An arginine on a helix sits at the center of this site on a bacterial BolA family transcriptional regulator, with a leucine to one side and a tyrosine to the other. The starting binder, a 125-residue nanobody, hydrogen-bonds to that arginine through the backbone of its CDR3 loop.

Target sequence: MVVTGSQQTIEEQIKEAIETSVADSTVEVGGDGRHFEIQVISPVFEGKRTLEKQRIVYAALNDLMAGSDAPVHAIARLDTLVPE

Starting nanobody: AVQLQASGGGFVQPGGSLRLSCAASGFTSRNYIMGWFRQAPGKEREFVSAIIWSFGPKYYADSVKGRFTISRDNSKNTVYLQMNSLRAEDTATYYCAAAPLTSAGGDDEDDYPYWGQGTQVTVSS

The predicted pose of the binder on its target:
Amino acid sequence: MVVTGSQQTIEEQIKEAIETSVADSTVEVGGDGRHFEIQVISPVFEGKRTLEKQRIVYAALNDLMAGSDAPVHAIARLDTLVPE
Amino acid sequence: AVQLQASGGGFVQPGGSLRLSCAASGFTSRNYIMGWFRQAPGKEREFVSAIIWSFGPKYYADSVKGRFTISRDNSKNTVYLQMNSLRAEDTATYYCAAAPLTSAGGDDEDDYPYWGQGTQVTVSS
Repeated sequence: MVVTGSQQTIEEQIKEAIETSVADSTVEVGGDGRHFEIQVISPVFEGKRTLEKQRIVYAALNDLMAGSDAPVHAIARLDTLVPE
Repeated sequence: AVQLQASGGGFVQPGGSLRLSCAASGFTSRNYIMGWFRQAPGKEREFVSAIIWSFGPKYYADSVKGRFTISRDNSKNTVYLQMNSLRAEDTATYYCAAAPLTSAGGDDEDDYPYWGQGTQVTVSS
């Protein structure tokens, strides 16, 4: 496990976690530092239903969302897209 | 060991309501998917609804969207399925299932390693 981010923003931690876990992904993270808006583009989403696509991203964020002190509390928007 | 206990089934007239419960124990993480599936006699088991436990995205099969609501109670480790506007075609044995978020799991029953015993829902006039 890579221990990073004592100086990374939470958005940078989200982006890195998804990029590490989701093959060939392009990740954009926005929001207000409490409610995050995430877009993930990856060929791994091709042919998958919404639940499975979103599960893949939530699994990548598992460590950032677990526990009472977890830095990610809410995802306001999650877009899971196939590359053009 | 992970254990799931489904309850709340019964006999109800069309247009009626029932609330199913699925109590979970034995999970070491709060990041998992809880799902409801159902099987009518002579049919394949089908996905009904699911919730991702940590921050709660909810998913519904098209046939129940707008009529069924999935919810959770973290203090009781319990997931609920509120079934409104019930129809004869909702008659089935309902099963709750769970999978760790980091494994496969979604609307495919083969992706869920943990299953409760079923509870019967019968909708008849």

All structures and binding outcomes here come from computation, not measurement. Residues are numbered sequentially along each chain, with no antibody numbering scheme. Each mutant is built on the best design so far, the incumbent, and compared with it.

What does Ile33→Leu + Phe55→Ile + Gly105→Gln do to the binder? Ile33 in CDR1 rests against target Arg55, Phe55 in CDR2 meets target Met65, and the backbone of Gly105 in CDR3 hydrogen-bonds to target Arg55.

Prediction: The mutant scores below the incumbent and has no reliable docked position. With all three loops changed, no single substitution can take the blame.

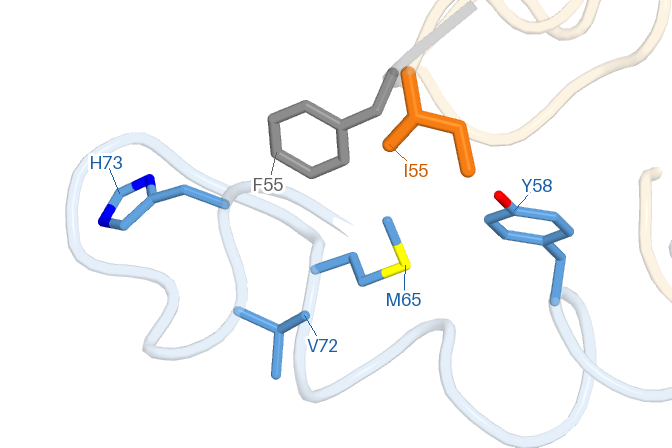
Phe55→Ile laid onto the earlier design's pose near target Tyr58, Met65, Val72 and His73, with the old side chain gray, the new one orange and target residues blue. Here and below, any dashes link polar atoms that lie close in one sampled model; the discussion ignores those that don't recur across predictions.

What about Phe55→Leu alone, replacing the ring that lies against target Met65?

Prediction: This also scores below the incumbent, and its placement is uncertain. Leucine is still hydrophobic, so greasiness alone seems insufficient here, and shape or reach may matter.

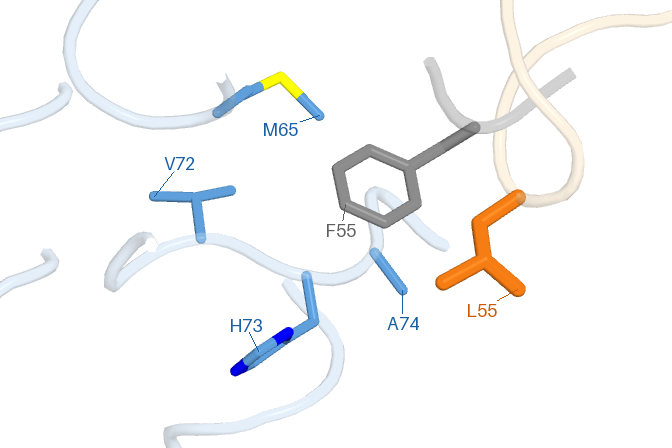
Phe55→Leu with target Met65, Val72, His73 and Ala74.

How does Ile52→Leu + Leu101→Ile + Gly106→Tyr fare? Binder Ile52 in CDR2 touches target Tyr58. In CDR3, Leu101 sits against target Tyr58 and Ala59 while its backbone bonds to Arg55, and Gly106 grazes target Leu51.

Prediction: The incumbent scores above this mutant, which yields no trustworthy pose. Swapping leucine and isoleucine moves a branch point and tyrosine adds bulk, so any of the three could disturb the fit.

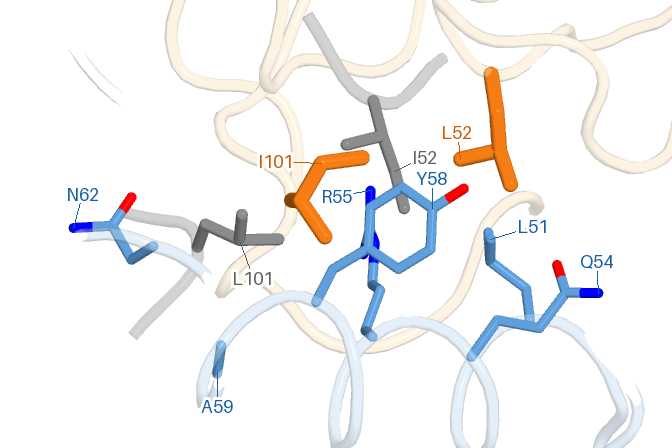
Leu101→Ile and Ile52→Leu among target Leu51, Arg55, Tyr58 and Ala59.

What happens with Pro57→Lys, which puts a flexible, charged side chain where a CDR2 proline leans on target Tyr58?

Prediction: The two designs score about level, and the incumbent stays. Proline may not be essential, but the modelled complex is too uncertain to show what lysine does.

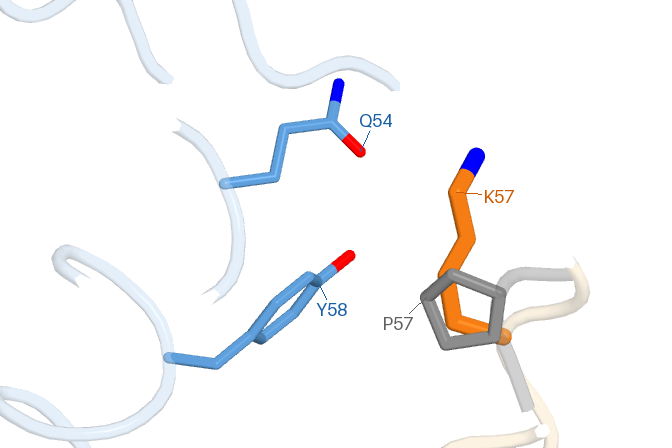
Pro57→Lys beside target Gln54 and Tyr58.

Where does Ser54→Arg + Tyr59→Arg + Gly105→Asn land? In CDR2, Ser54 brushes target Met65, while Tyr59 lies across target Thr50, Leu51 and Gln54 and hydrogen-bonds to the last. Binder Gly105 offers its backbone to target Arg55.

Prediction: It scores below the incumbent, with no dependable contacts to inspect. Added positive charge near an arginine-bearing site is one possible cause, as is losing the ring or the glycine's flexibility.

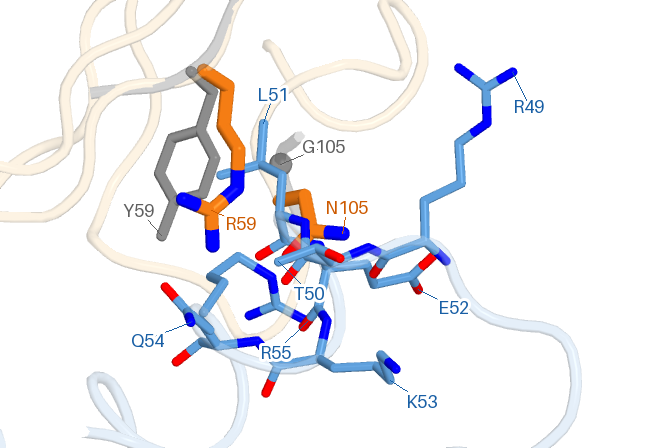
Tyr59→Arg and Gly105→Asn laid onto the earlier design's pose, with target residues Arg49 through Arg55.

What comes of Ala104→Leu, enlarging a CDR3 residue that only skims target Arg55?

Prediction: The larger residue scores below the alanine, and the binder cannot be placed with confidence. The loop may have little spare room where it passes the arginine.

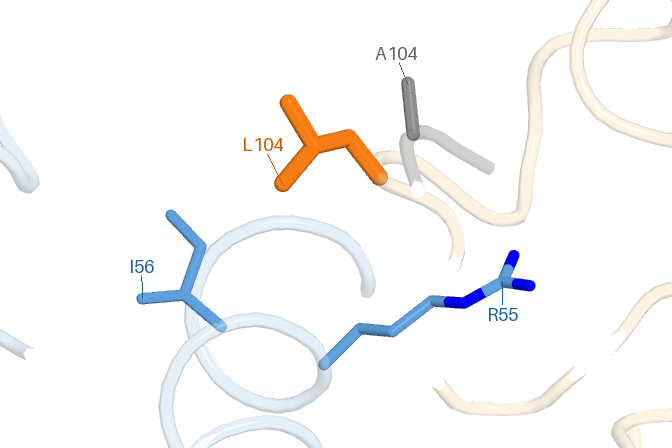
Ala104→Leu next to target Arg55 and Ile56.

How about Leu101→Met? The binder's leucine contacts target Tyr58 and Ala59, and its backbone bonds to target Arg55.

Prediction: Methionine scores below leucine and leaves the pose unresolved. The two are similar in size, but an unbranched, more flexible chain may seat this part of CDR3 less firmly.

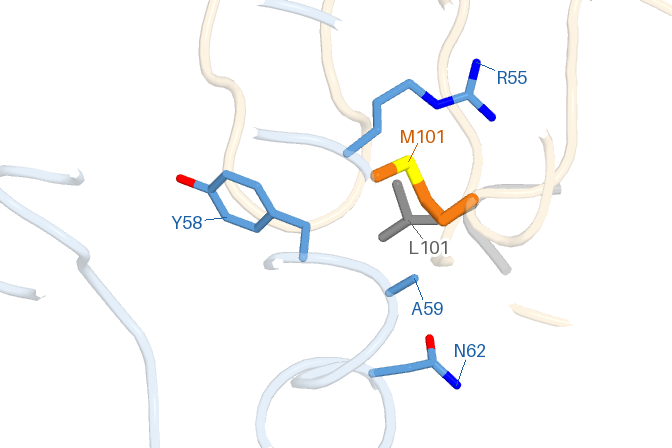
Leu101→Met with target Arg55, Tyr58, Ala59 and Asn62.

What is the effect of Ser29→Phe, at a CDR1 position with no steady hold on the target?

Prediction: The mutant scores below the incumbent and gives no reliable complex. Interface contacts do not explain the drop.

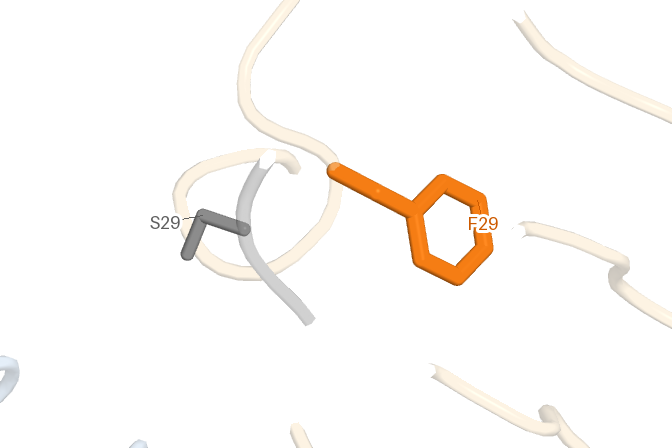
Ser29→Phe, with no target residue close enough to draw.

And Tyr32→Val, which shrinks another CDR1 residue lacking a consistent target contact?

Prediction: It scores roughly even with the incumbent and is not carried forward. Valine makes no steady contact either. Binder Tyr59 loses its touch on target Thr50, apparently at little cost.

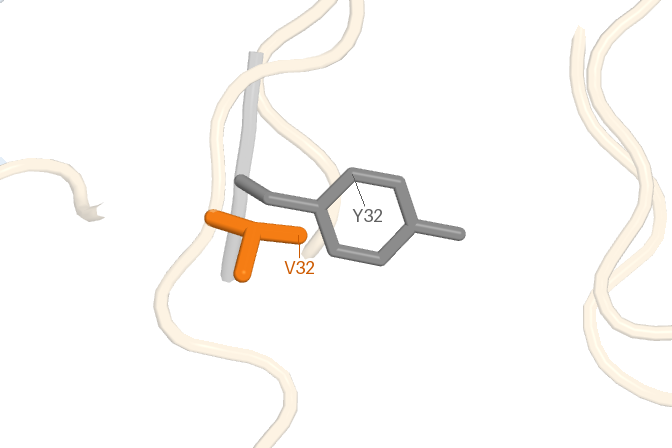
Tyr32→Val, with no target residue near enough to show.

What follows from Tyr59→Leu alone? This binder tyrosine covers target Thr50, Leu51 and Gln54 and hydrogen-bonds to that glutamine.

Prediction: Leucine scores below tyrosine, with no convincing docked arrangement. It has neither the broad ring nor the hydroxyl, so it probably cannot supply the same mix of packing and hydrogen bonding.

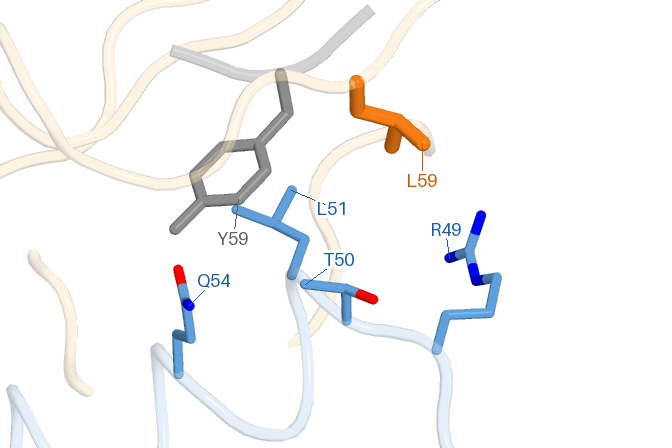
Tyr59→Leu facing target Arg49, Thr50, Leu51 and Gln54.

How does Gly106→Tyr do on its own, where the CDR3 glycine makes glancing contact with target Leu51?

Prediction: It scores below the incumbent, and its position on the target is unclear. Glycine allows backbone angles that other residues resist, so the loop may need that freedom or simply lack space for a ring.

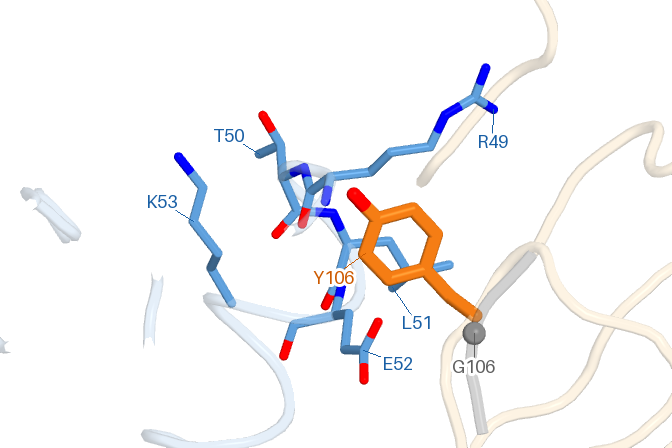
Gly106→Tyr laid onto the earlier design's pose, with target residues Arg49 through Lys53.

What does Asp107→Glu change? The CDR3 aspartate forms a salt bridge with target Arg49, and glutamate carries the same charge one carbon farther out.

Prediction: This mutant scores above the incumbent and replaces it. Glu107 keeps the salt bridge and also packs against target Arg49 and Leu51. Elsewhere, binder Ile33 reaches target Leu51, and the backbones of Pro100 and Ala104 gain hydrogen bonds to target Arg55. The extra length may let CDR3 settle more closely around that arginine.

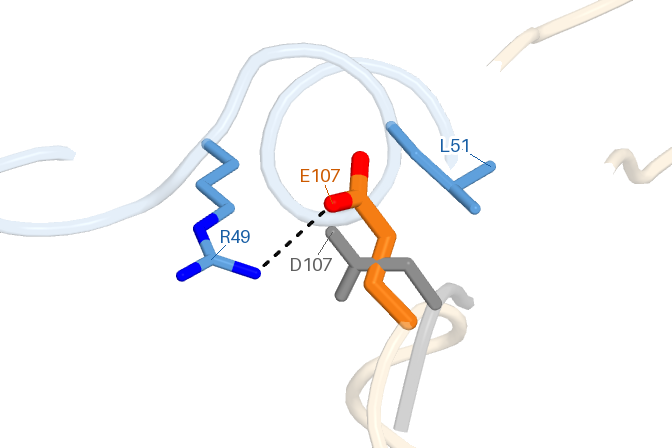
Asp107→Glu with target Arg49 and Leu51.

With Glu107 in place, how does Tyr59→Trp + Leu101→Val + Ala104→Val compare? Binder Tyr59 touches target Leu51 and bonds to Gln54, Leu101 lies against target Tyr58 and Ala59, and both Leu101 and Ala104 make backbone bonds to target Arg55.

Prediction: It scores far below the incumbent, and no credible pose emerges. Valine branches close to the backbone and might distort the loop around the arginine, while tryptophan might be too large. Their effects cannot be separated.

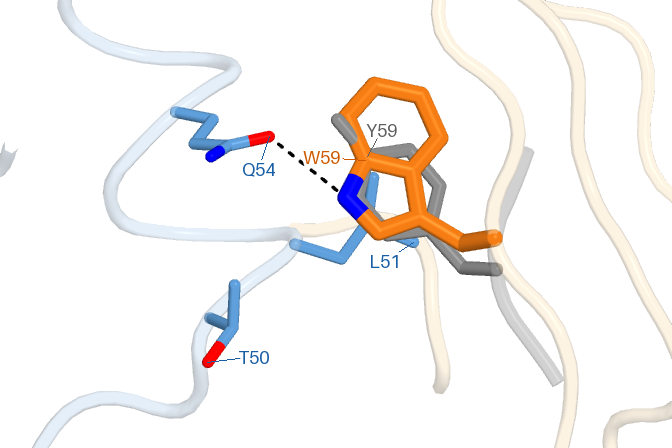
Tyr59→Trp beside target Thr50, Leu51 and Gln54.

What about Glu107→Tyr, a neutral aromatic in place of the glutamate that touches target Leu51 and forms a salt bridge with Arg49?

Prediction: The mutant scores far above the incumbent and takes over. Tyr107 lies against target Arg49, Leu51 and Glu52 and hydrogen-bonds to the Leu51 backbone. Binder Ile52 gains contact with target Leu51 and Arg55, and binder Phe55 with target Leu61, while binder Ile33 and framework Phe47 let go of Leu51. The salt bridge is evidently dispensable, and a broad ring with a polar tip seems to suit this patch better.

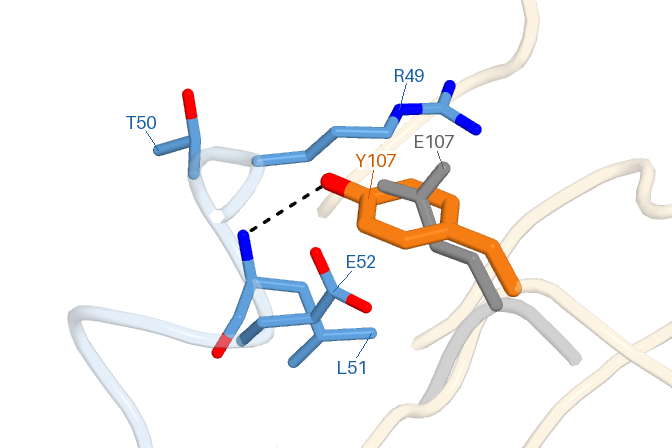
Glu107→Tyr with target Arg49, Thr50, Leu51 and Glu52.

Where does Arg30→Asn + Phe55→Gln + Ala99→Ile leave the Tyr107 design? Arg30 in CDR1 and Ala99 in CDR3 have no stable target contacts, while binder Phe55 now rests against target Tyr58, Leu61, Asn62 and Met65.

Prediction: It scores above the incumbent, and all three substitutions are kept. Binder Gln55 still packs against target Tyr58 and Met65, and adds hydrogen bonds to Asn62 and the Tyr58 backbone. Asn30 finds no steady partner, Ile99 just grazes target Arg55, and binder Ser103 loses a hydrogen bond to that arginine while keeping its backbone bond. Glutamine's blend of packing and polar bonding is a plausible reason for the gain, though no mutant isolates it.

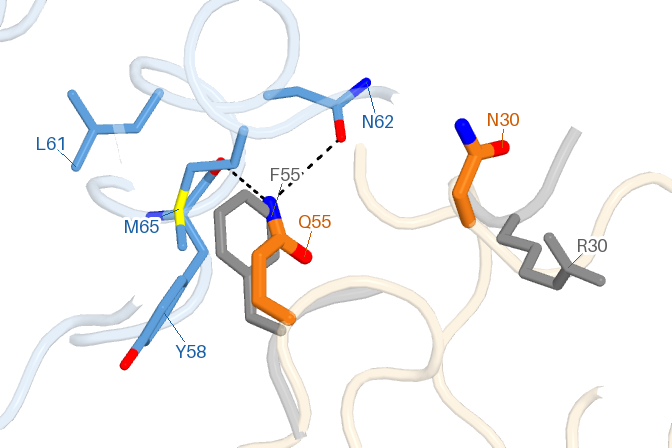
Phe55→Gln and Arg30→Asn, with target Tyr58, Leu61, Asn62 and Met65.

What happens with Ile33→Glu, which puts a negative charge where the CDR1 isoleucine presses against target Arg55?

Prediction: The mutant scores far below the incumbent and cannot be docked reliably. An opposite charge nearby does not guarantee a salt bridge. The arginine is already engaged by the CDR3 backbone, so glutamate may give up nonpolar packing and bury a charge without a good partner.

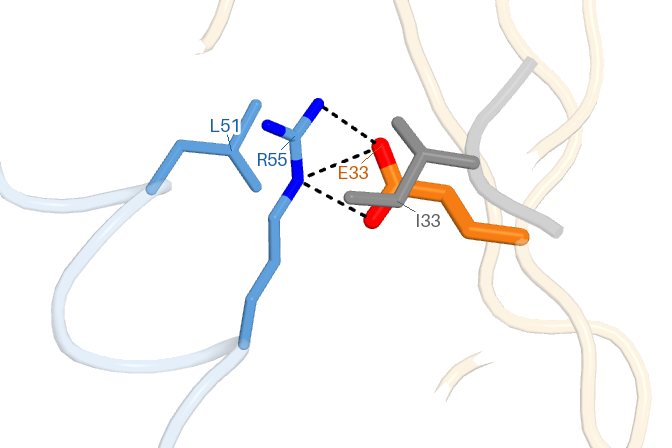
Ile33→Glu near target Leu51 and Arg55.

The best design overall carries Arg30→Asn + Phe55→Gln + Ala99→Ile + Asp107→Tyr. It scores far above the starting nanobody, and its interface is predicted with confidence.

Final nanobody: AVQLQASGGGFVQPGGSLRLSCAASGFTSNNYIMGWFRQAPGKEREFVSAIIWSQGPKYYADSVKGRFTISRDNSKNTVYLQMNSLRAEDTATYYCAAIPLTSAGGYDEDDYPYWGQGTQVTVSS

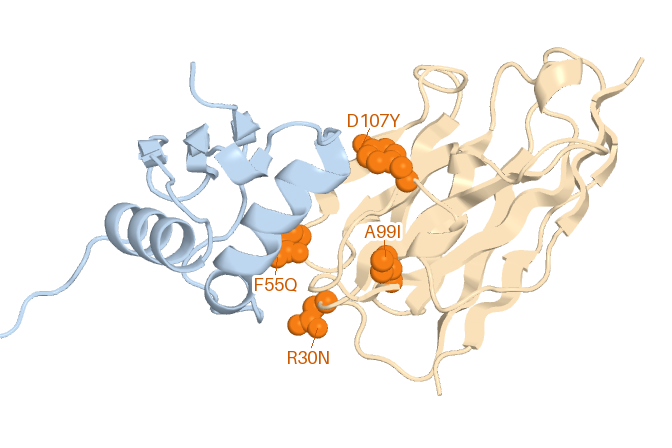
The whole final complex, with the target pale blue, the binder pale orange and side chains that differ from the start as orange spheres.

The predictions favor a binder that cradles target Arg55 with CDR3 backbone, here from Pro100, Leu101, Ser103, Ala104 and Gly105, and flanks it with nonpolar side chains such as Ile33 and Ile52. Within that loop, they prefer leucine at 101 and small residues at 104 and 106.

Around target Leu51, they favor tyrosines that both pack and hydrogen-bond. Binder Tyr59 bonds to target Gln54, and Tyr107 bonds to the Leu51 backbone while lying against target Arg49 and Glu52. Position 107 gives the clearest lesson, with tyrosine scoring far above glutamate and glutamate above aspartate. Toward target Tyr58, Asn62 and Met65, the best model also pairs packing with hydrogen bonds, using binder Gln55 and Asn31, although the case for glutamine rests on a combined mutant.

For predicted binding, the binder substitutions to avoid are glutamate at 33, leucine at 55 or 59, methionine at 101, phenylalanine at 29, and bulky side chains at 104 or 106. Despite the site's arginines, the predictions favor close packing and well-placed hydrogen bonds over acidic side chains at 33 and 107.